# Designing a minibinder against a Peptococcaceae phosphoesterase

The target was a phosphoesterase from Peptococcaceae, possibly a single domain of the full protein.

Target sequence: MRIGVFSDTHGDLSNVPIALSRMGRLDLVLHAGDCYGDIDQLRKLVDDIPVKGVLGNCDTWCGGPREEMFEAARKKIYLVHGHLYNIKNGFHKLFLRAEELGVDVVVYGHTHRAESLLYGNILMFNPGSISRPRNQDYPSYGMLEITEQKINHRIYYIEKAY

Starting minibinder: MRVRPRDLDRAFADHIIAEVEELGPGEYRVLEIEVDPSDMSEEEFRELKRRAREIMERIRRGELEELLQ

Modelled complex:
């Protein structure tokens, strides 16, 4: 299963079409929050490909899920923005929650910095922000390729917008 | 074209691929940098990110041939 992963688009999806083109065929697209309203635009860009998205810290008084849990090729995926777990100070709290849930992958956002770390038996995966990277980072997005045997994970950096 | 930066430390070179477009003789544009974080510690991935940023800038300056060695 090939999964495109975005987060923290903050109303700017201008780089998403080219990222989708470069990833090629996708079975699923994830959005890890900020802002949940960008999900509707993302659905229009991917047409028939399913999109799962969650609320972020910029989403006050919005309808929508704060977290999602689903399976891909018998791997358990936990999708959450991460702001309620204080993720900017490290992923310890989020990791403990993921252990309780028995998941194989956590997809999160909030920090605007790409991270991909296999910690214990859980992949902690953040695609970063394709529109508003932090520090000296370039805009980024991610891809997960999941089979029963393994989880391939990639981060992609693109040119800064002018 | 897809290029691997061969003048890097081999520990990192196998984890980075640049997708590059040639604009003219000796002139290049980076379309994207693919990073493979597999088997890396948090510290190693932080360094990998720094190296990816440097590669982006070097290719923009026309230093592609130096990357290929």
């Amino acid at each position: 299963m090939r999964i495109g992963v975005f987060s923290d688009t903050h109303g700017d999806l201008s780089n998403v079409p080219i990222a989708l083109s470069r990833m090629g065929r996708l079975d699923l697209v994830l959005h890890a929050g900020d802002c949940y309203g960008d999900i509707d635009q993302l659905r229009k860009l991917v047409d028939d490909i399913p999109v799962k998205g969650v609320l972020g810290n910029c989403d006050t008084w919005c309808g929508g899920p704060r977290e999602e849990m689903f399976e891909a090729a018998r791997k358990k995926i936990y999708l959450v923005h991460g702001h309620l777990y204080n993720i900017k100070n490290g992923f310890h709290k989020l990791f403990l929650r993921a252990e309780e849930l028995g998941v194989d992958v956590v997809v999160y956002g909030h920090t605007h910095r790409a991270e991909s770390l296999l910690y214990g038996n859980i992949l902690m995966f953040n695609p970063g922000s394709i529109s508003r990277p932090r520090n000296q980072d370039y805009p980024s997005y991610g891809m997960l390729e999941i089979t029963e045997q393994k989880i391939n994970h990639r981060i992609y950096y693109i040119e800064k917008a002018y | 074209m897809r290029v691997r930066p061969r003048d890097l430390d081999r520990a990192f070179a196998d984890h980075i691929i640049a997708e590059v477009e040639e604009l003219g003789p000796g002139e290049y544009r980076v379309l994207e940098i693919e990073v493979d974080p597999s088997d890396m510690s948090e510290e190693e991935f932080r360094e990998l990110k720094r190296r990816a940023r440097e590669i982006m800038e070097r290719i923009r300056r026309g230093e592609l041939e130096e990357l290929l060695q």

Every structure and binding outcome here was computed, and none was measured.

## Round 1: positions 19 and 38

The binder's glutamate 19 was changed to aspartate, and serine 38 to threonine. Glu19, on the second strand, had no steady target contact, while Ser38, in a loop, grazed the target's His153 and Arg154.

Relative to the starting design, the pair was predicted to bind better, and both changes were kept. Asp19 lay against the target's Arg22 and formed a salt bridge with it, whereas Thr38 remained peripheral. The new charge pair was the likelier cause, although neither change was tried alone.

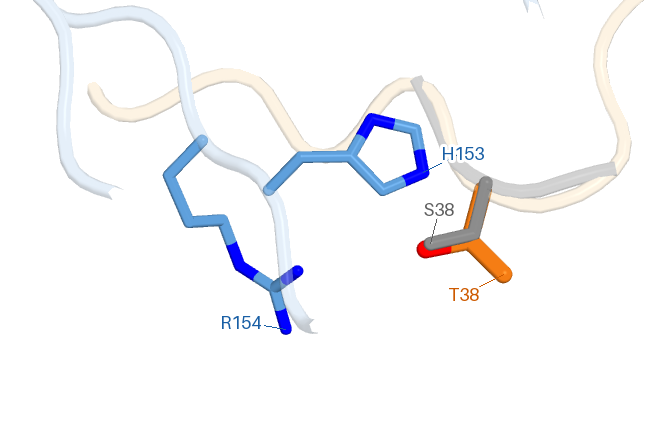
Serine 38 to threonine, with the old side chain gray, the new one orange and the target's His153 and Arg154 blue. Each close-up shows one of several predicted models, with close polar atoms joined by dashes; a bond that most other predictions lack is treated as absent in the text.

## Round 2: positions 11, 32 and 40

Alanine 11 went to arginine, glutamate 32 to alanine and methionine 40 to leucine. Glu32, on the third strand, had touched the target's Tyr156, hydrogen-bonded to Tyr141 and formed a salt bridge with Arg22. Of the two loop residues, Ala11 had no steady contact and Met40 brushed the target's Leu117.

Predicted binding went up, and all three changes were carried forward. Ala32 retained only the Tyr156 contact, and the loop positions gained nothing. The contacts did not explain the improvement, though Asp19 may have made another acid near the target's Arg22 unnecessary.

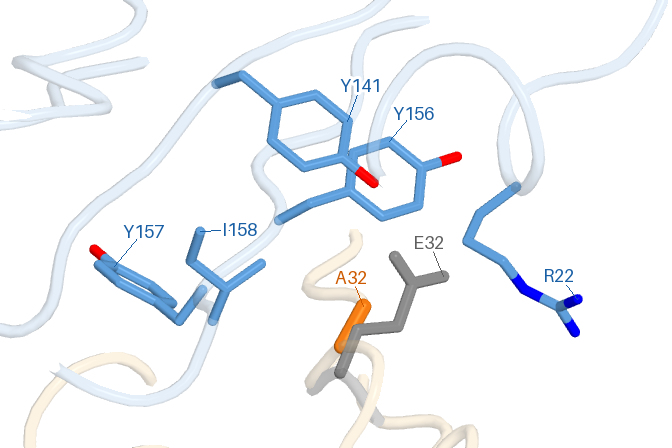
Glutamate 32 to alanine, with the target's Arg22, Tyr141 and Tyr156.

## Round 3: positions 31, 32 and 60

The changes were leucine 31 to valine, alanine 32 to valine and arginine 60 to histidine. Leu31 had rested on the target's Arg22, Ala32 on Tyr156, and the helix residue Arg60 on Glu159.

The variant's modelled engagement with the target faded sharply, and it was discarded. No reliable bound arrangement emerged, so the cause was uncertain. Valine branches close to the backbone and may have fitted poorly where alanine had sat.

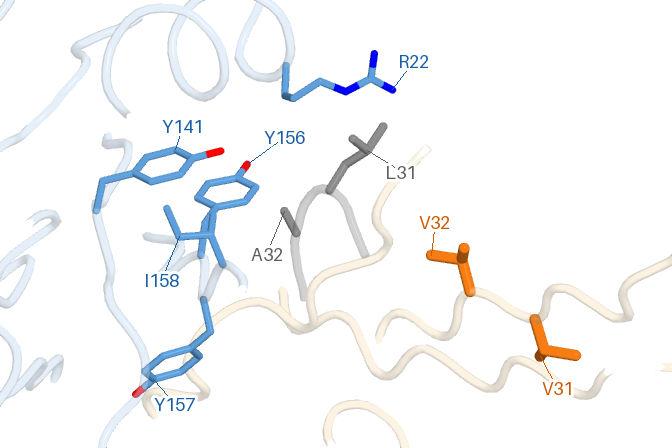
Alanine 32 to valine and leucine 31 to valine, laid onto the earlier pose beside the target's Arg22 and Tyr156.

## Round 4: positions 29, 33 and 36

Arginine 29 went to leucine, isoleucine 33 to valine and aspartate 36 to asparagine. On the third strand, Arg29 had skimmed the target's Glu159 and Ile33 had paired backbone to backbone with Tyr157. Asp36, in the following loop, had formed a salt bridge with the target's Arg154.

Relative to the best design so far, this set was predicted to bind far worse and was dropped. Positions 29 and 33 kept their contacts, but neutral Asn36 touched the target's Arg154 without a salt bridge, and Arg60 no longer rested on Glu159. Losing the charge at 36 plausibly contributed.

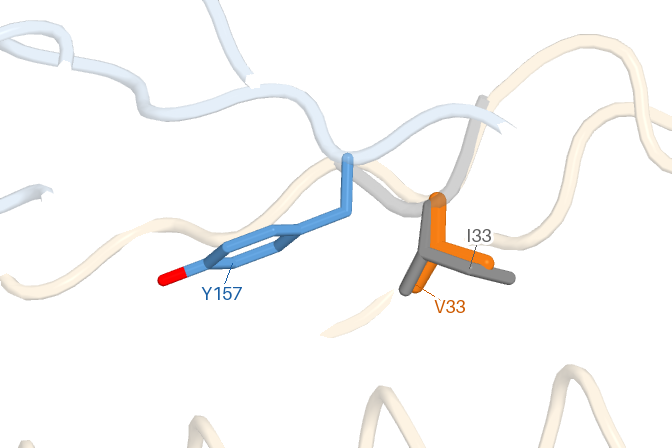
Isoleucine 33 to valine, with the target's Tyr157.

## Round 5: positions 38, 52 and 60

Threonine 38 became glutamate, alanine 52 became valine and arginine 60 became glutamate. Thr38 had grazed the target's His153 and Arg154, while in the helix Ala52 had lain on Tyr157 and Arg60 on Glu159.

Computed binding stayed about the same, and the changes were not adopted. Glu38 hydrogen-bonded to the target's His153 and Val52 stayed on Tyr157, but Glu60 put a like charge beside Glu159. The binder's Lys49 also switched its salt bridge from the target's Glu115 to Asp137. Gains and losses may have cancelled.

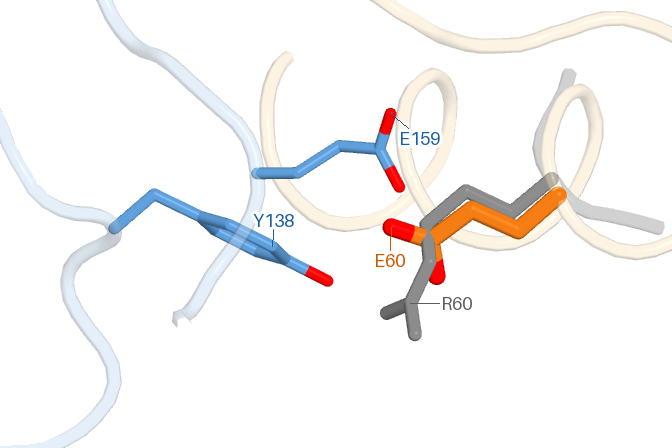
Arginine 60 to glutamate, with the target's Tyr138 and Glu159.

## Round 6: positions 38, 40 and 57

Threonine 38 went to isoleucine, leucine 40 to isoleucine and glutamate 57 to alanine. All had made only light contact with the target: Thr38 with His153 and Arg154, Leu40 with Leu117, and the helix residue Glu57 with Tyr138.

The variant's predicted engagement fell steeply, and it was set aside. It could not be placed on the target with confidence. Such faint contacts did not account for this, and the isoleucines may instead have disturbed the binder's loop.

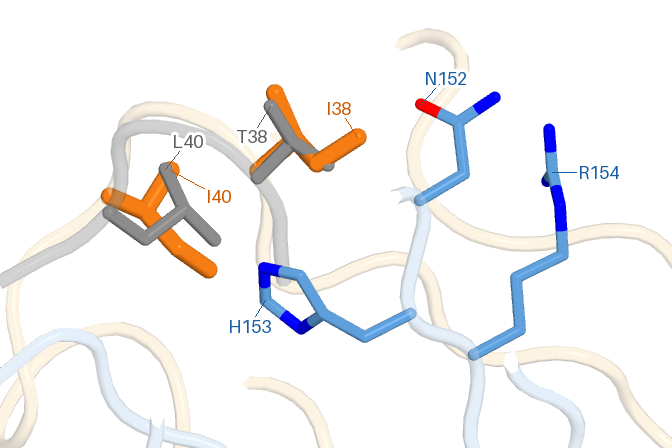
Threonine 38 to isoleucine and leucine 40 to isoleucine, with the target's Asn152, His153 and Arg154.

## Round 7: positions 34 and 36

Glutamate 34 was changed to leucine, and aspartate 36 to asparagine. Both acids had formed salt bridges with the target's Arg154, and Glu34, on the third strand, had also lain against Tyr156.

Relative to the best design so far, the pair was expected to bind worse and was not kept. Leu34 held on to the target's Tyr156, but Asn36 only brushed His153 and Arg154. The binder's Arg2 gained a hydrogen bond to the backbone of the target's Arg22, bringing like charges together. Leaving the target's Arg154 without its acidic partners was the probable cost.

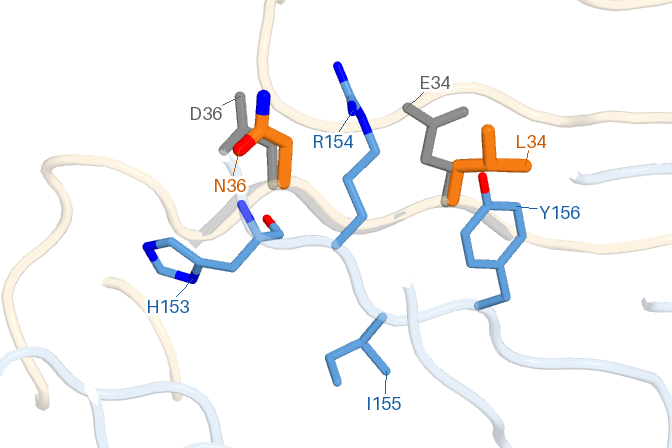
Glutamate 34 to leucine and aspartate 36 to asparagine, with the target's Arg154 and Tyr156.

## Round 8: positions 33 and 45

Isoleucine 33 went to leucine, and phenylalanine 45 to tyrosine. Ile33 had paired with the backbone of the target's Tyr157, and Phe45, in the helix, had pressed on Glu115.

Predicted binding stayed put, so neither change was taken up. Leu33 preserved the backbone pairing. Tyr45 spread across the target's Glu115, Ser116 and Leu117, hydrogen-bonding to Glu115 and the Ser116 backbone. Other contacts came and went, including the loss of Val35's packing on the target's Ile155, which may have offset the new bonds.

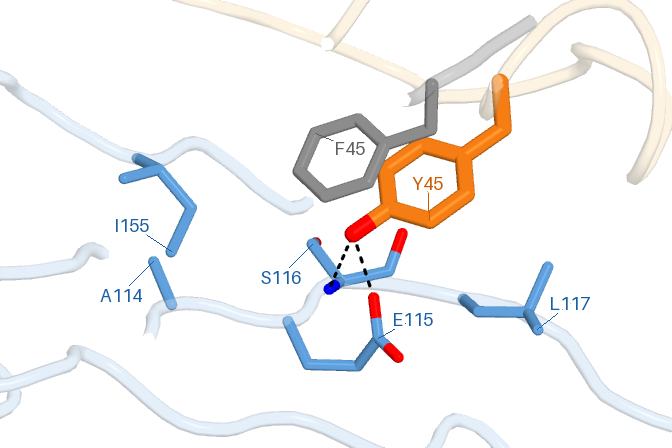
Phenylalanine 45 to tyrosine, with the target's Glu115, Ser116 and Leu117.

## Round 9: positions 36, 42 and 45

The changes were aspartate 36 to serine, glutamate 42 to phenylalanine and phenylalanine 45 to tyrosine. Asp36 had paired with the target's Arg154, while the helix residues Glu42 and Phe45 had touched Leu117 and Glu115 respectively.

The variant's modelled engagement weakened, and it was dropped. Phe42 stayed on the target's Leu117 and Tyr45 reached Ser116, but Ser36 lost the salt bridge. Since Tyr45 had appeared tolerated in round 8, the missing acid was again a suspect, though Phe42 could not be excluded.

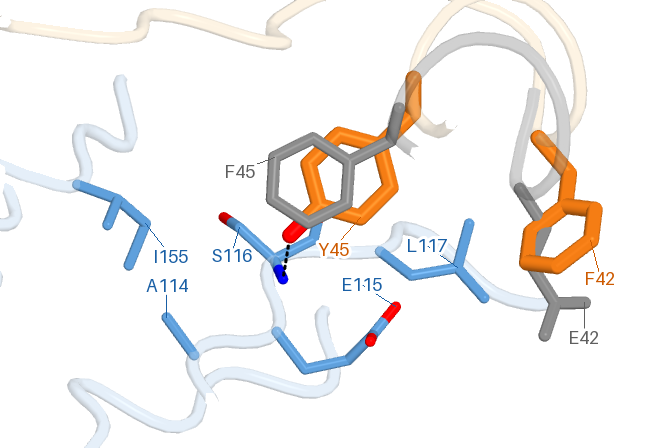
Phenylalanine 45 to tyrosine and glutamate 42 to phenylalanine, with the target's Glu115, Ser116 and Leu117.

## Round 10: positions 34, 49 and 52

Glutamate 34 became lysine, lysine 49 became glutamate and alanine 52 became glycine. Glu34 had paired with the target's Arg154. Lys49, in the helix, had formed a salt bridge with the target's Glu115, hydrogen-bonded to the Ala114 backbone and, like Ala52, touched Tyr157.

Relative to the best design so far, the variant was predicted to bind far worse and was discarded. No dependable complex was obtained. Both charge reversals would be expected to turn attraction into repulsion, and glycine tends to destabilize a helix.

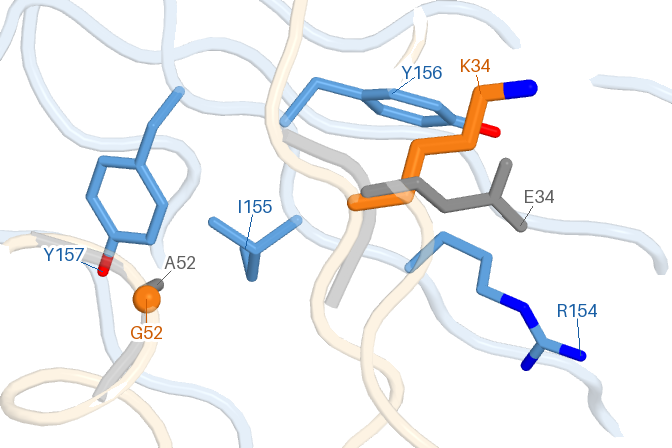
Glutamate 34 to lysine and alanine 52 to glycine, laid onto the earlier pose beside the target's Arg154 and Tyr157.

## Round 11: positions 34, 35 and 45

Glutamate 34 went to glutamine, valine 35 to leucine and phenylalanine 45 to proline. Glu34 had engaged the target's Arg154 and Tyr156, and Phe45 its Glu115. Val35 had paired with the backbone of the target's Ile155 and nestled against Ile155 and Tyr157.

Computed binding went far down, and nothing was kept. Gln34 retained its neighbours but lost the salt bridge. Leu35 kept the backbone pairing but no longer packed against the target's Ile155, and Pro45 touched Leu117 instead of Glu115. Each could have contributed, and proline may also have distorted the helix.

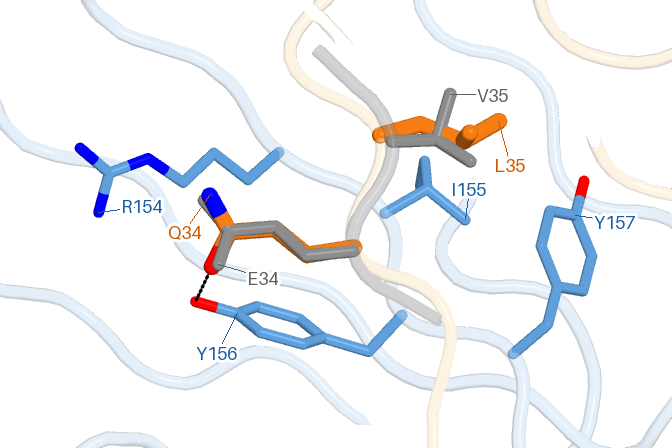
Valine 35 to leucine and glutamate 34 to glutamine, with the target's Arg154, Ile155, Tyr156 and Tyr157.

## Round 12: positions 32 and 49

Alanine 32 went back to glutamate, and lysine 49 went to histidine. Ala32 had touched the target's Tyr156, and Lys49 its Ala114, Glu115 and Tyr157.

The variant's predicted engagement declined, and it was not adopted. Glu32 regained its bonds to the target's Arg22 and Tyr141, while Leu31 lost its contact with Arg22. His49 hydrogen-bonded to the target's Asp137 and Tyr157 but gave up Ala114 and Glu115. The restored bonds apparently did not compensate for losing lysine's charge, or glutamate was itself unfavorable here.

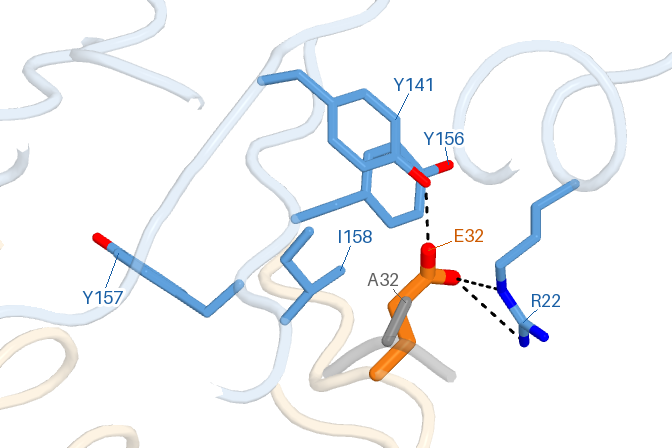
Alanine 32 to glutamate, with the target's Arg22, Tyr141, Tyr156 and Ile158.

## Round 13: positions 32, 45 and 60

Alanine 32 became glutamate, phenylalanine 45 became lysine and arginine 60 became methionine. The old residues had rested on the target's Tyr156, Glu115 and Glu159 respectively.

Relative to the best design so far, this set was expected to bind far worse and was dropped. Glu32 hydrogen-bonded to the target's Tyr141, Lys45 to the Ser116 backbone, and Met60 lay on Tyr138 and Glu159. Meanwhile, the binder's Lys49 left the target's Glu115 and Tyr157 for Asp137. Removing the aromatic ring may have unsettled the helix's seating.

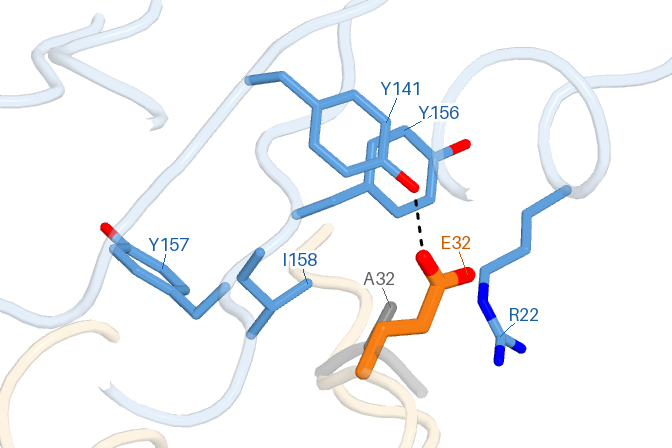
Alanine 32 to glutamate, beside the target's Arg22, Tyr141 and Tyr156.

## Round 14: positions 30, 32 and 45

Valine 30 went to isoleucine, alanine 32 to serine and phenylalanine 45 to methionine. Val30, on the third strand, had touched the target's Glu159 and hydrogen-bonded to it through the backbone. Ala32 had lain on the target's Tyr156, and Phe45 on Glu115.

Predicted binding dropped a long way, and the changes were discarded. Ile30 kept its contacts, but Ser32 only skimmed the target's Tyr156 and its neighbours, and Met45 merely brushed Ile155 and Tyr157. Looser packing at these two positions was the likely reason.

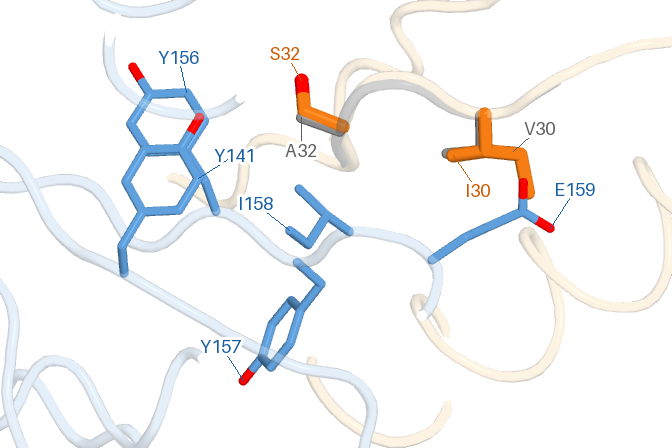
Alanine 32 to serine and valine 30 to isoleucine, with the target's Tyr156 and Glu159.

## Round 15: positions 32, 34 and 60

The changes were alanine 32 to tryptophan, glutamate 34 to phenylalanine and arginine 60 to serine. Ala32 and Glu34 had shared the target's Tyr156, Glu34 had also paired with Arg154, and Arg60 had touched Glu159.

The variant's modelled engagement faded severely, and it was set aside. Its position on the target was unresolved. Two large rings may have crowded the strand pairing, and phenylalanine could not supply the salt bridge.

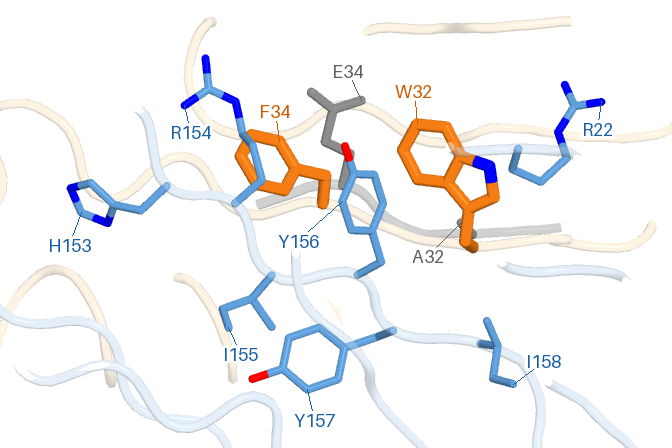
Glutamate 34 to phenylalanine and alanine 32 to tryptophan, laid onto the earlier pose beside the target's Arg154 and Tyr156.

## Round 16: positions 6, 7 and 55

Arginine 6 went to threonine, aspartate 7 to threonine and isoleucine 55 to valine. The first two sat in a loop and the third in the helix, all without steady target contact.

Relative to the best design so far, the variant was predicted to bind better, and all three changes were kept. The new residues made no steady contact either, so any benefit was presumably indirect, perhaps through the binder's own fold.

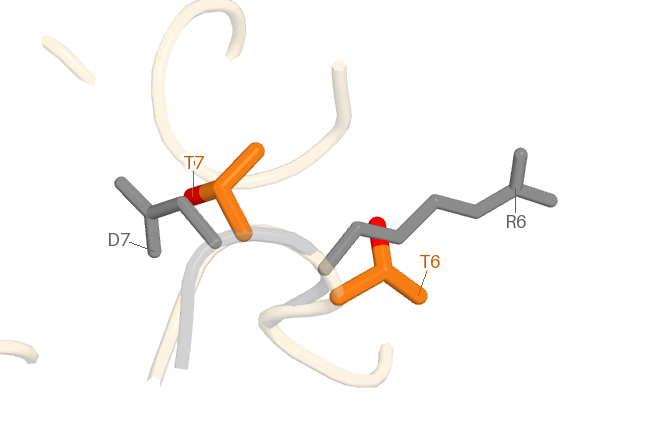
Arginine 6 to threonine and aspartate 7 to threonine, with no target residue close enough to be drawn.

## The resulting design

The round 16 variant was the best overall, with a confidently modelled interface and far better predicted binding than the start. It combined Thr6, Thr7, Arg11, Asp19, Ala32, Thr38, Leu40 and Val55.

Final minibinder: MRVRPTTLDRRFADHIIADVEELGPGEYRVLAIEVDPTDLSEEEFRELKRRAREVMERIRRGELEELLQ

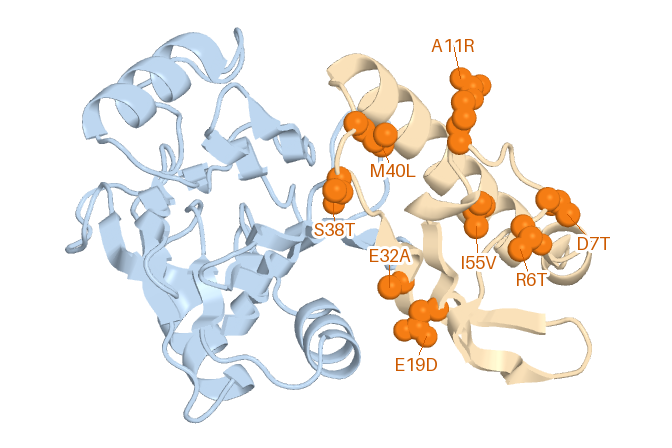
The whole final complex, with the target pale blue, the binder pale orange and the side chains that differ from the start as orange spheres.

## What this target wants from a binder

Because changes always came in groups, these preferences were inferred from patterns across rounds. The predictions favored a binder strand paired with the target's, with the backbones of Ile33 and Val35 bonded to the target's Tyr157 and Ile155. Along it, they favored a small alanine at 32 against the target's Tyr156, and valine at 35 against Ile155 and Tyr157. Acids at 34 and 36 suited the target's Arg154, and aspartate at 19 suited its Arg22, on which the binder's Leu31 also rested.

On the helix, the predictions favored an aromatic ring at 45 and lysine at 49, both facing the target's Glu115. The binder's Met56 lay across the target's Tyr138, Tyr157, Ile158 and Glu159 but was never varied. Arg60 ended in a salt bridge with the target's Glu159, although its charge appeared less critical.

The changes to avoid, on these predictions, were removing either acid at 34 or 36, putting larger or polar side chains at 32, and losing the ring at 45 or the lysine at 49. Extra hydrogen bonds alone did not reliably improve predicted binding, while positions away from the interface were worth varying.